# Shaping a minibinder against an iron-sulfur cluster biosynthesis protein

The starting design is a 93-residue minibinder that pairs its first strand with a strand of its target, an iron-sulfur cluster biosynthesis protein from Actinomycetota. All structures and outcomes here are computed, with no experimental test behind them.

Target: MTLTLTENATNVVKTIVEQNPGTETGGLRIDGADRGPTDFALSLVPEPLEADTVVEEGGARVFLEPTAAQVLDDKVLDAQVEQDGSVRFAIGVQEA

Starting design: SPLSSGEYIIFTIYRFKDKNGNILALIPPAYEGPSYEFPEIEDYPEEILEKALERMEEFIEEYFDSLDDESKKELEKLYERKKKVLEEKKKKR

Backbone model:
């Protein structure tokens, strides 16, 4: 299995990646290397790294560093745009 | 809610503009919590607030002078709010 995105997350990732970095191959990168069990770093990158797992859904691209790919393989990424324009992502298990 | 109860990993991306119109992203460390509902800043653990402030200080040092005026104001407001919350939590200890 692989990390899945909600419709909200797909739309938000597409939007923020279009603004930064704005490349056709850009995406939201989640990095779990050399960190604690739930300590991940997010970044907006112009292309995936060689070993990244690429999750592409509805024009949204999420890149998972190998550790992150393994830890998040059964999780769902959701997103919400706040009133102040900031974006919050939540990663968890989908409710049945 | 599309997510079940349990442990959640929550990220916030703040977006600011530099004077050339480029979007710069400030992404504090993740917060892990027992609820899908996104926590308010006042609910953040002290350790997470400390790490978030440290990340913001690094962003300020690197980029603040290049930000447009609106982004400078927003970043200052955000930083001061988080710092105040941390100080209030330390007083309650």
């Amino acid at each position: 299995m692989t990390l899945t995105l909600t419709e909200n997350a797909t739309n938000v990732v597409k939007t923020i990646v279009e603004q930064n970095p704005g490349t056709e191959t850009g995406g939201l990168r989640i990095d779990g290397a050399d960190r604690g069990p739930t300590d991940f770093a997010l970044s907006l990158v112009p292309e995936p790294l060689e070993a990244d797992t690429v999750v592409e859904e509805g024009g949204a691209r999420v890149f998972l560093e190998p550790t992150a790919a393994q830890v998040l393989d059964d999780k769902v990424l959701d997103a919400q745009v706040e009133q102040d324009g900031s974006v919050r992502f939540a990663i968890g298990v989908q409710e049945a | 809610s599309p997510l079940s109860s349990g442990e959640y990993i929550i990220f916030t991306i703040y977006r600011f503009k530099d004077k050339n119109g480029n979007i710069l992203a400030l992404i504090p460390p993740a917060y892990e919590g027992p609820s899908y509902e996104f926590p308010e800043i006042e609910d953040y653990p002290e350790e997470i607030l400390e790490k978030a402030l440290e990340r913001m200080e690094e962003f300020i040092e690197e980029y603040f002078d290049s930000l447009d005026d609106e982004s400078k104001k927003e970043l200052e407001k955000l930083y001061e709010r988080k710092k105040k919350v941390l100080e209030e939590k330390k007083k309650k200890r």

Binder residues Ile9, Phe11 and Ile13 make backbone hydrogen bonds with target Ile91, Phe89 and Val87, respectively, while surrounding loops add contacts. Below, residues belong to the binder unless marked as the target's.

## 1. p.Ile9Leu/p.Met56Ile

Ile9 rests against target Thr38 and Phe40, while helical Met56 has no lasting target contact. What do two conservative substitutions do?

Prediction: Binding is essentially unchanged, so the starting design remains the current lead. Leu9 keeps the same contacts, suggesting that either aliphatic shape fits.

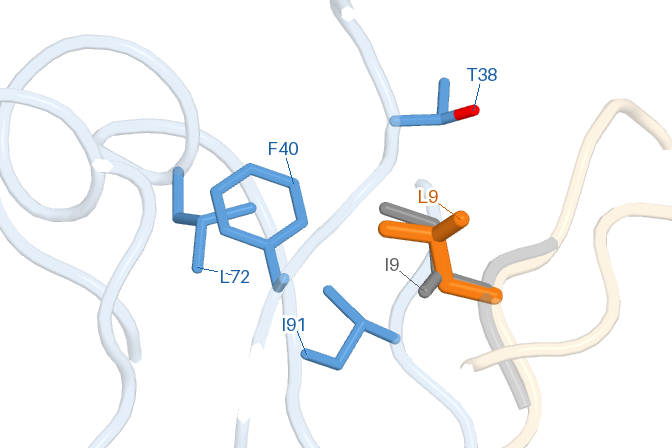
The p.Ile9Leu site, with the old side chain gray, the new one orange, and target Thr38, Phe40 and Ile91 blue. These views use one predicted model apiece and draw its polar contacts as dashes; the text goes by what most predictions agree on, which may be fewer bonds.

## 2. p.Ile13Val/p.Glu32Tyr

Ile13 touches target Phe89, and Glu32, in the third strand, hydrogen-bonds to target Thr38. What if one shrinks and the other turns aromatic?

Prediction: The modelled interface improves, and both substitutions are kept. Val13 preserves its contacts, while Tyr32 bonds to the backbone of target Thr38 and Asp39. Tyrosine may secure that loop better, though either substitution could be responsible.

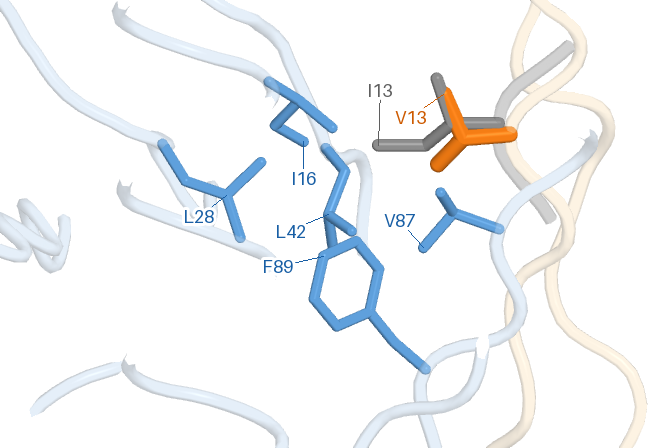
The p.Ile13Val site with target Leu42, Val87 and Phe89.

## 3. p.Ile27Leu/p.Phe38Arg

In the loops, Ile27 meets target Leu42, and Phe38 covers target Gln80, Arg88, Phe89 and Ala90. How do leucine and arginine compare?

Prediction: This mutant is expected to be a much weaker binder. Leu27 adds target Ser43. Arg38 forms a salt bridge with target Glu82 but covers less surface, and its charge may sit poorly beside target Arg88.

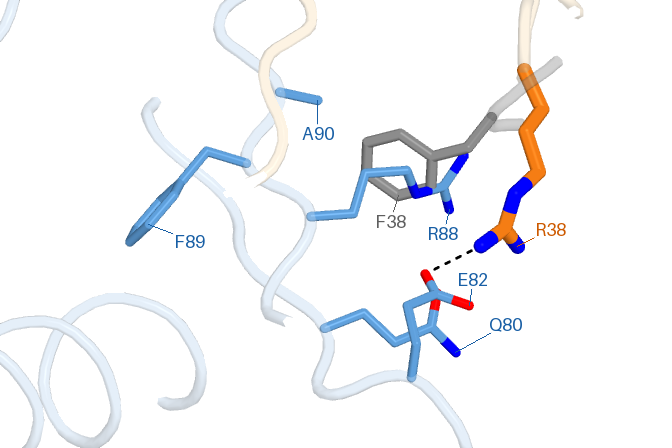
Position 38 in p.Phe38Arg, with target Gln80, Glu82 and Arg88.

## 4. p.Leu3Met/p.Arg15His

Loop residue Leu3 now touches target Lys75. First-strand Arg15 contacts target Ile16 and hydrogen-bonds to target Gln19 and Gly85. What follows from methionine and histidine?

Prediction: The mutant underperforms badly in silico. Met3 lies against target Val76, Asp78, Ala90 and Gly92. His15 retains only target Ile16, probably being too short for arginine's hydrogen bonds.

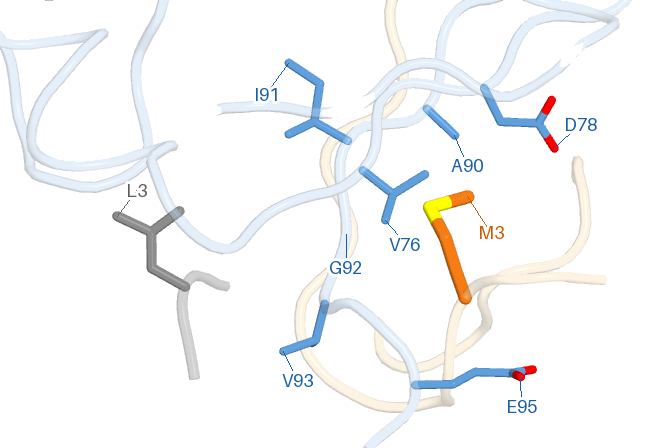
The p.Leu3Met site near target Val76, Asp78 and Ala90, with the old binder overlaid on the new pose.

## 5. p.Tyr14Trp/p.Tyr32Asp

First-strand Tyr14 touches target Ser86, and Tyr32 bonds to the target backbone at Thr38 and Asp39. What happens when both tyrosines are replaced?

Prediction: The modelled interface deteriorates sharply. Trp14 adds target Asp84, while Asp32 bonds to target Thr38 but loses the backbone bonds. Shorter reach and repulsion from target Asp39 may contribute.

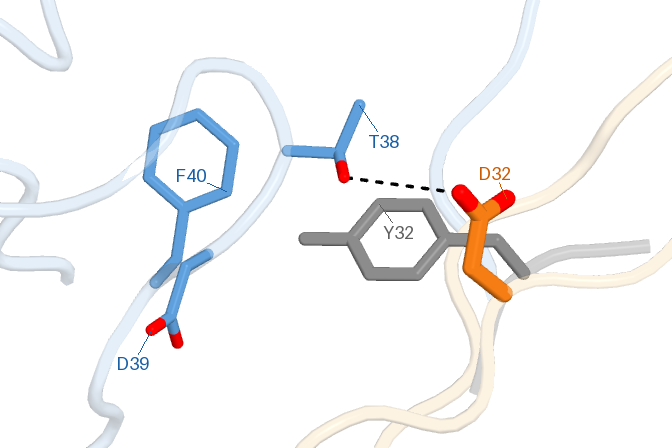
A view of p.Tyr32Asp with target Thr38, Asp39 and Phe40.

## 6. p.Ile23Gln/p.Phe38Leu

Second-strand Ile23 only grazes target Gln19, Asn20 and Pro21, whereas Phe38 makes broad contact around target Arg88. How do glutamine and leucine fare?

Prediction: The predicted effect is positive, making this the current lead. Gln23 settles against target Gln19, and Leu38 keeps only target Arg88. An amide plausibly suits the polar surroundings of position 23, but the two effects cannot be separated.

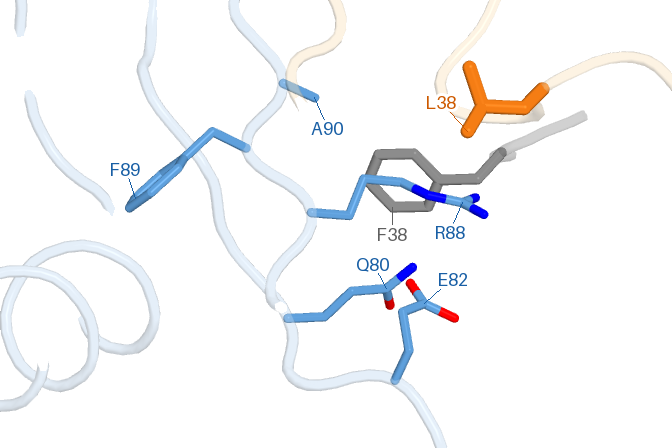
The p.Phe38Leu site with target Gln80, Arg88 and Ala90.

## 7. p.Ala25Val/p.Glu47Asp

Second-strand Ala25 scarcely reaches target Asn20 and Leu44, and helical Glu47 has no stable target partner. What comes of enlarging one and shortening the other?

Prediction: The mutant is expected to be a stronger binder, and both substitutions carry forward. Val25 meets target Leu44, and Leu3 regains target Val76, Ala90 and Gly92. Added hydrophobic contact is a plausible cause, although an indirect effect of Asp47 remains possible.

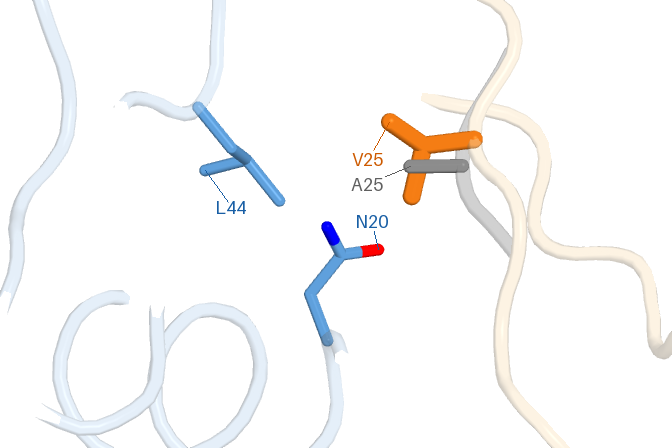
A view of p.Ala25Val with target Asn20 and Leu44.

## 8. p.Tyr8Trp/p.Ile9Leu

In the first strand, Tyr8 brushes target Ala90 and Ile91, while Ile9 contacts target Phe40 and Ile91. Do tryptophan and leucine make a difference?

Prediction: The mutant roughly ties in silico and is not kept. Trp8 lies along target residues 90–92 and Leu9 reaches target Thr38, but Leu3 loses its regained contacts, perhaps cancelling any benefit.

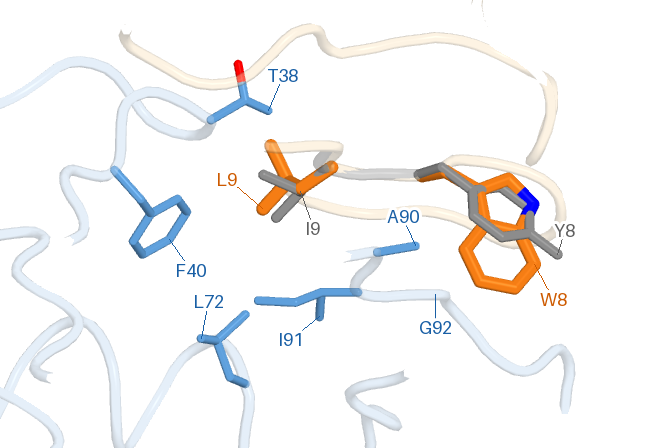
Both sites of p.Tyr8Trp/p.Ile9Leu, with target Phe40, Ala90 and Ile91.

## 9. p.Tyr32Trp/p.Glu37Ile

Tyr32 now bonds to the target backbone at Thr38 and Phe40, and loop residue Glu37 skims target Arg88. What does a more hydrophobic pair do?

Prediction: It is predicted to impair binding. Trp32 still bonds to target Thr38 but loses the backbone bonds, and Ile37 finds no steady partner. Tyrosine's hydroxyl may suit this loop's geometry better.

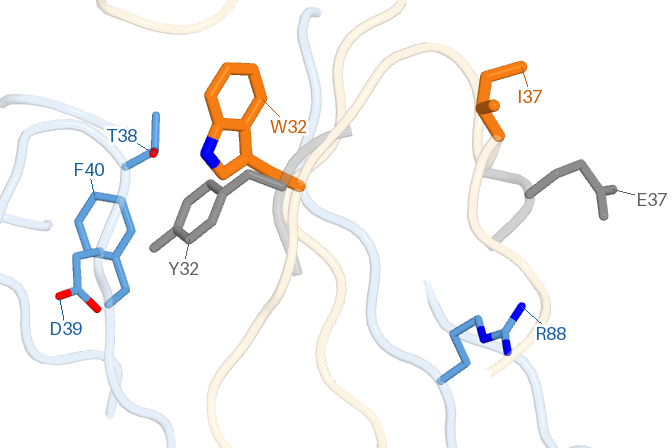
Both sites of p.Tyr32Trp/p.Glu37Ile, with target Thr38, Phe40 and Arg88.

## 10. p.Phe11Asn/p.Leu24Phe

Phe11 sits against target Phe40, Ala41 and Leu42, while second-strand Leu24 hardly meets target Asn20. What if a ring leaves one site and appears at the other?

Prediction: The predicted effect is strongly negative. No reliable bound arrangement emerges, so new contacts are unknown. Polar asparagine probably matches the hydrophobic patch poorly.

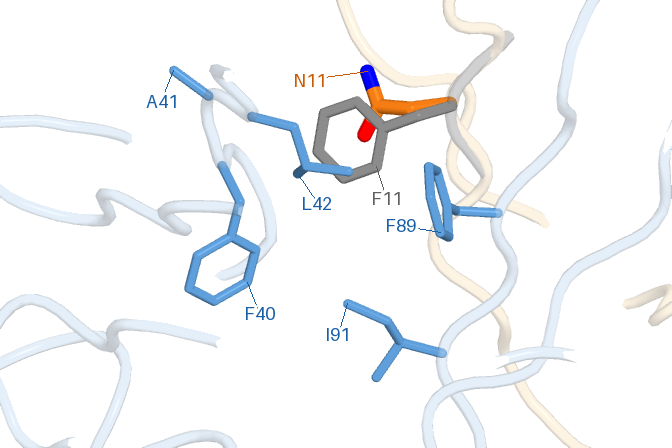
The p.Phe11Asn site with target Phe40, Leu42 and Phe89.

## 11. p.Leu3Val/p.Thr12Lys

Leu3 touches target Val76, Asp78, Ala90 and Gly92, and first-strand Thr12 grazes target Ser86 and Val87. How do valine and lysine compare?

Prediction: Expected binding hardly moves, and the current lead stays. Lys12 meets target Ser86, while Val3 and Ser4 lose their target contacts. The amino-terminal loop may contribute little, or gains elsewhere may compensate.

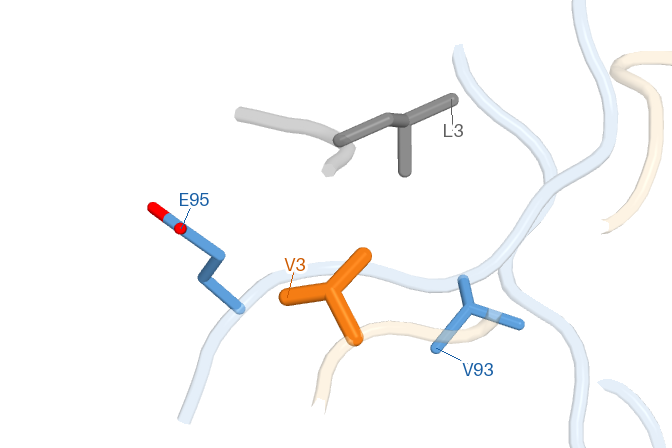
The p.Leu3Val site near target Val93 and Glu95, with the old binder overlaid on the new pose.

## 12. p.Ile9Trp/p.Val13Ile

Ile9 contacts target Phe40 and Ile91, and Val13 contacts target Val87 and Phe89. What happens when both grow?

Prediction: The mutant underperforms in silico. Trp9 additionally reaches target Thr38, Val71, Leu72 and Lys75, and Ile13 keeps valine's partners. However, Tyr32 loses its bond to target Phe40, hinting that the bulk disturbs neighbours.

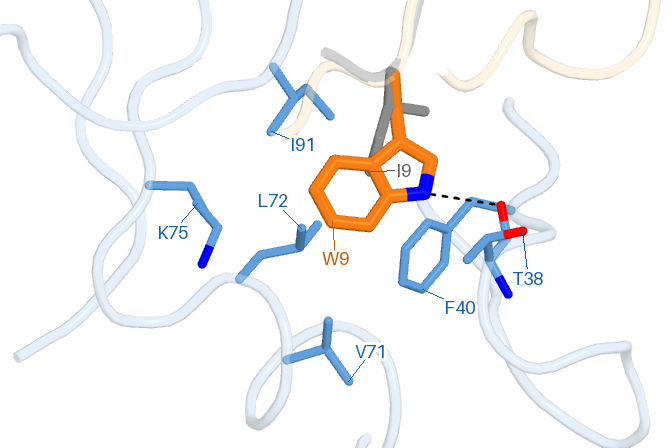
A view of p.Ile9Trp with target Phe40, Val71, Leu72 and Lys75.

## 13. p.Pro2Ala/p.Phe11Tyr

Loop residue Pro2 touches target Thr6 and Asp78, and Phe11 covers target residues 40–42. What do a freer backbone and an added hydroxyl bring?

Prediction: A weaker binder is expected. Ala2 makes a backbone bond with target Glu95. Tyr11 bonds to the backbone of target Phe40 while Tyr32 stops doing so, suggesting that the tyrosines compete.

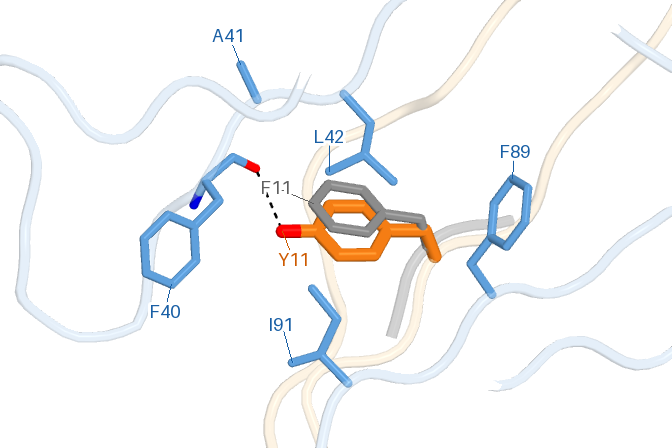
The p.Phe11Tyr site with target Phe40, Ala41 and Leu42.

## 14. p.Tyr14Pro/p.Tyr32Asp

Tyr14 now only brushes target Ser86, and Tyr32 bonds to target Thr38 and Phe40. How does proline fare alongside aspartate?

Prediction: The pair is predicted to impair binding severely, and the binder cannot be placed reliably. Proline may distort the pairing strand, and Asp32 also features in the poorly performing mutant 5.

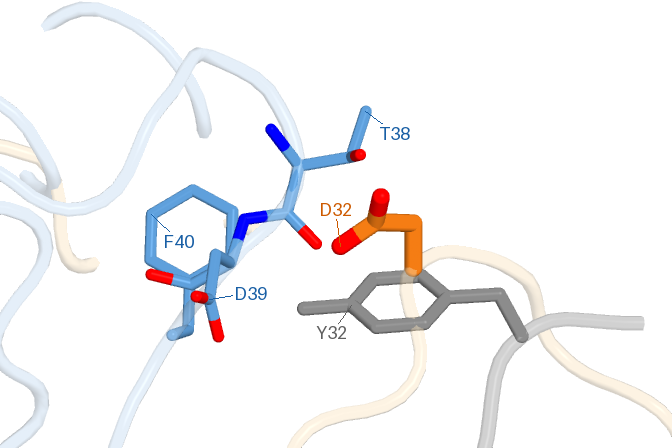
The p.Tyr32Asp site near target Thr38, Asp39 and Phe40, with the mutant overlaid on the earlier design's pose.

## 15. p.Ile9Glu/p.Val13Gln

Between them, Ile9 and Val13 touch target Phe40, Ile91, Val87 and Phe89. What if both become polar?

Prediction: The mutant underperforms by a wide margin in silico, with no trustworthy bound structure. Burying a charge and an amide against hydrophobic residues probably costs too much lost hydration.

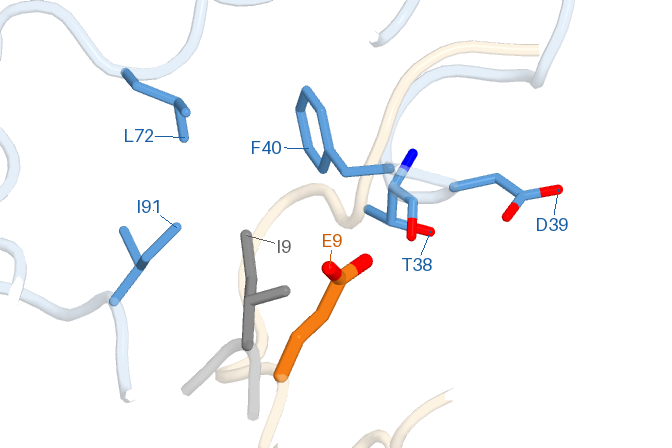
The p.Ile9Glu site near target Phe40, Leu72 and Ile91, with the mutant overlaid on the earlier design's pose.

## 16. p.Val13Leu/p.Ile27Ala

Val13 lies against target Val87 and Phe89, and Ile27 against target Leu42. What results when the first grows and the second shrinks?

Prediction: The modelled interface deteriorates greatly. Leu13 keeps its backbone bond but stops packing against target Val87, while Ala27 still touches target Leu42. Packing may be poorer, though the contacts do not fully explain so large a drop.

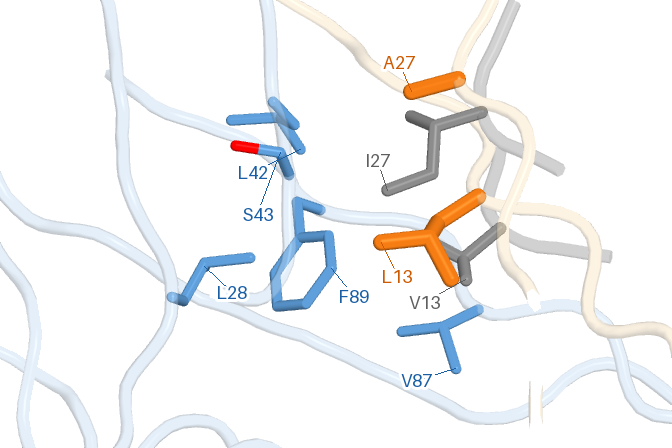
Both sites of p.Val13Leu/p.Ile27Ala, with target Leu42, Val87 and Phe89.

## 17. p.Arg15Gln/p.Ala30Leu

Arg15 hydrogen-bonds to target Gln19 and Gly85, and loop residue Ala30 just reaches target Phe40. What do glutamine and leucine offer?

Prediction: Their predicted effect is negative. Leu30 finds target Arg88, but Gln15 loses arginine's bonds. As with histidine, insufficient reach is a likely factor.

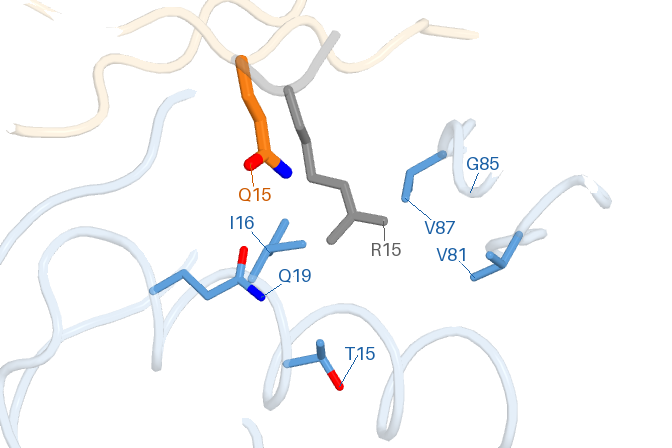
A view of p.Arg15Gln with target Ile16, Gln19 and Gly85.

## 18. p.Ile27Thr/p.Leu38Trp

Ile27 leans on target Leu42, and Leu38 on target Arg88. How do a hydroxyl and a large ring fit?

Prediction: This is expected to be a far weaker binder. Thr27 bonds to the backbone of target Leu42, and Trp38 adds target Gln80, Phe89 and Ala90. Tyr36 loses target Gln80 and its bond to target Arg88, possibly through crowding.

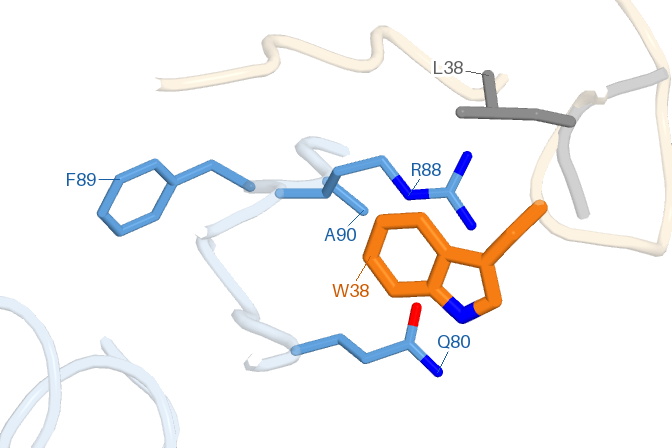
The p.Leu38Trp site with target Gln80, Arg88 and Ala90.

## 19. p.Phe11Leu/p.Tyr36Leu

Phe11 spans target residues 40–42, and loop residue Tyr36 covers target Asp78, Gln80, Arg88 and Ala90. What if leucine replaces both?

Prediction: The substitutions are predicted to impair binding greatly. Leu11 keeps its backbone bond but packs only against target Leu42, and Leu36 makes only glancing contact. Both surfaces may need a ring's breadth.

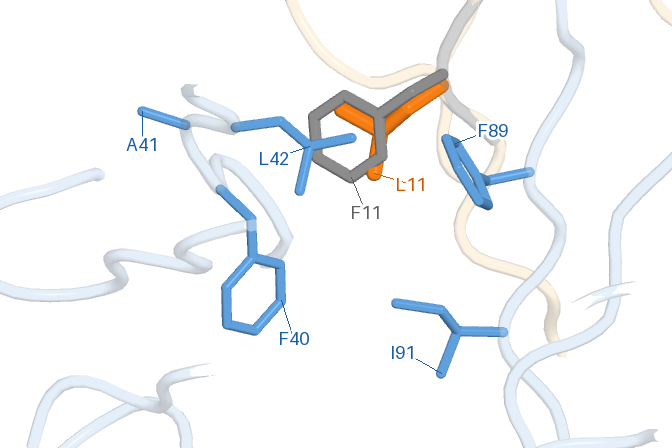
A view of p.Phe11Leu with target Phe40, Ala41 and Leu42.

## What this target wants

The best design is mutant 7, which carries p.Ile13Val/p.Ile23Gln/p.Ala25Val/p.Glu32Tyr/p.Phe38Leu/p.Glu47Asp. Its interface is confidently modelled, and it is expected to be a much stronger binder than the starting design.

Final design: SPLSSGEYIIFTVYRFKDKNGNQLVLIPPAYYGPSYELPEIEDYPEDILEKALERMEEFIEEYFDSLDDESKKELEKLYERKKKVLEEKKKKR

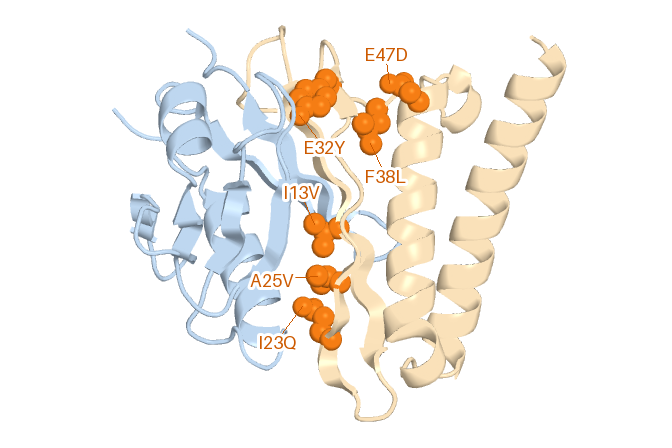
The whole final complex, with the target pale blue, the binder pale orange, and side chains that differ from the start as orange spheres.

Because substitutions come in pairs, preferences at single positions are inferences. The predictions favor a strand paired with target residues 87–91 and presenting a hydrophobic face: isoleucine or leucine at binder position 9, phenylalanine at 11 and compact valine at 13. Val25 and Ile27 extend that face onto target Leu44 and Leu42.

Around this core, they favor polar groups with sufficient reach: Arg15 and Gln23 near target Gln19, and Tyr32 at the backbone of target Thr38 and Phe40. Beside target Arg88, they favor aromatic Tyr36 with a modestly sized Leu38.

They disfavor polar residues on the hydrophobic face, proline in the pairing strand, shorter side chains at 15, aspartate at 32, arginine at 38, and tryptophan at 9, 32 or 38. Added contacts appear to be worth little when neighbouring residues lose theirs.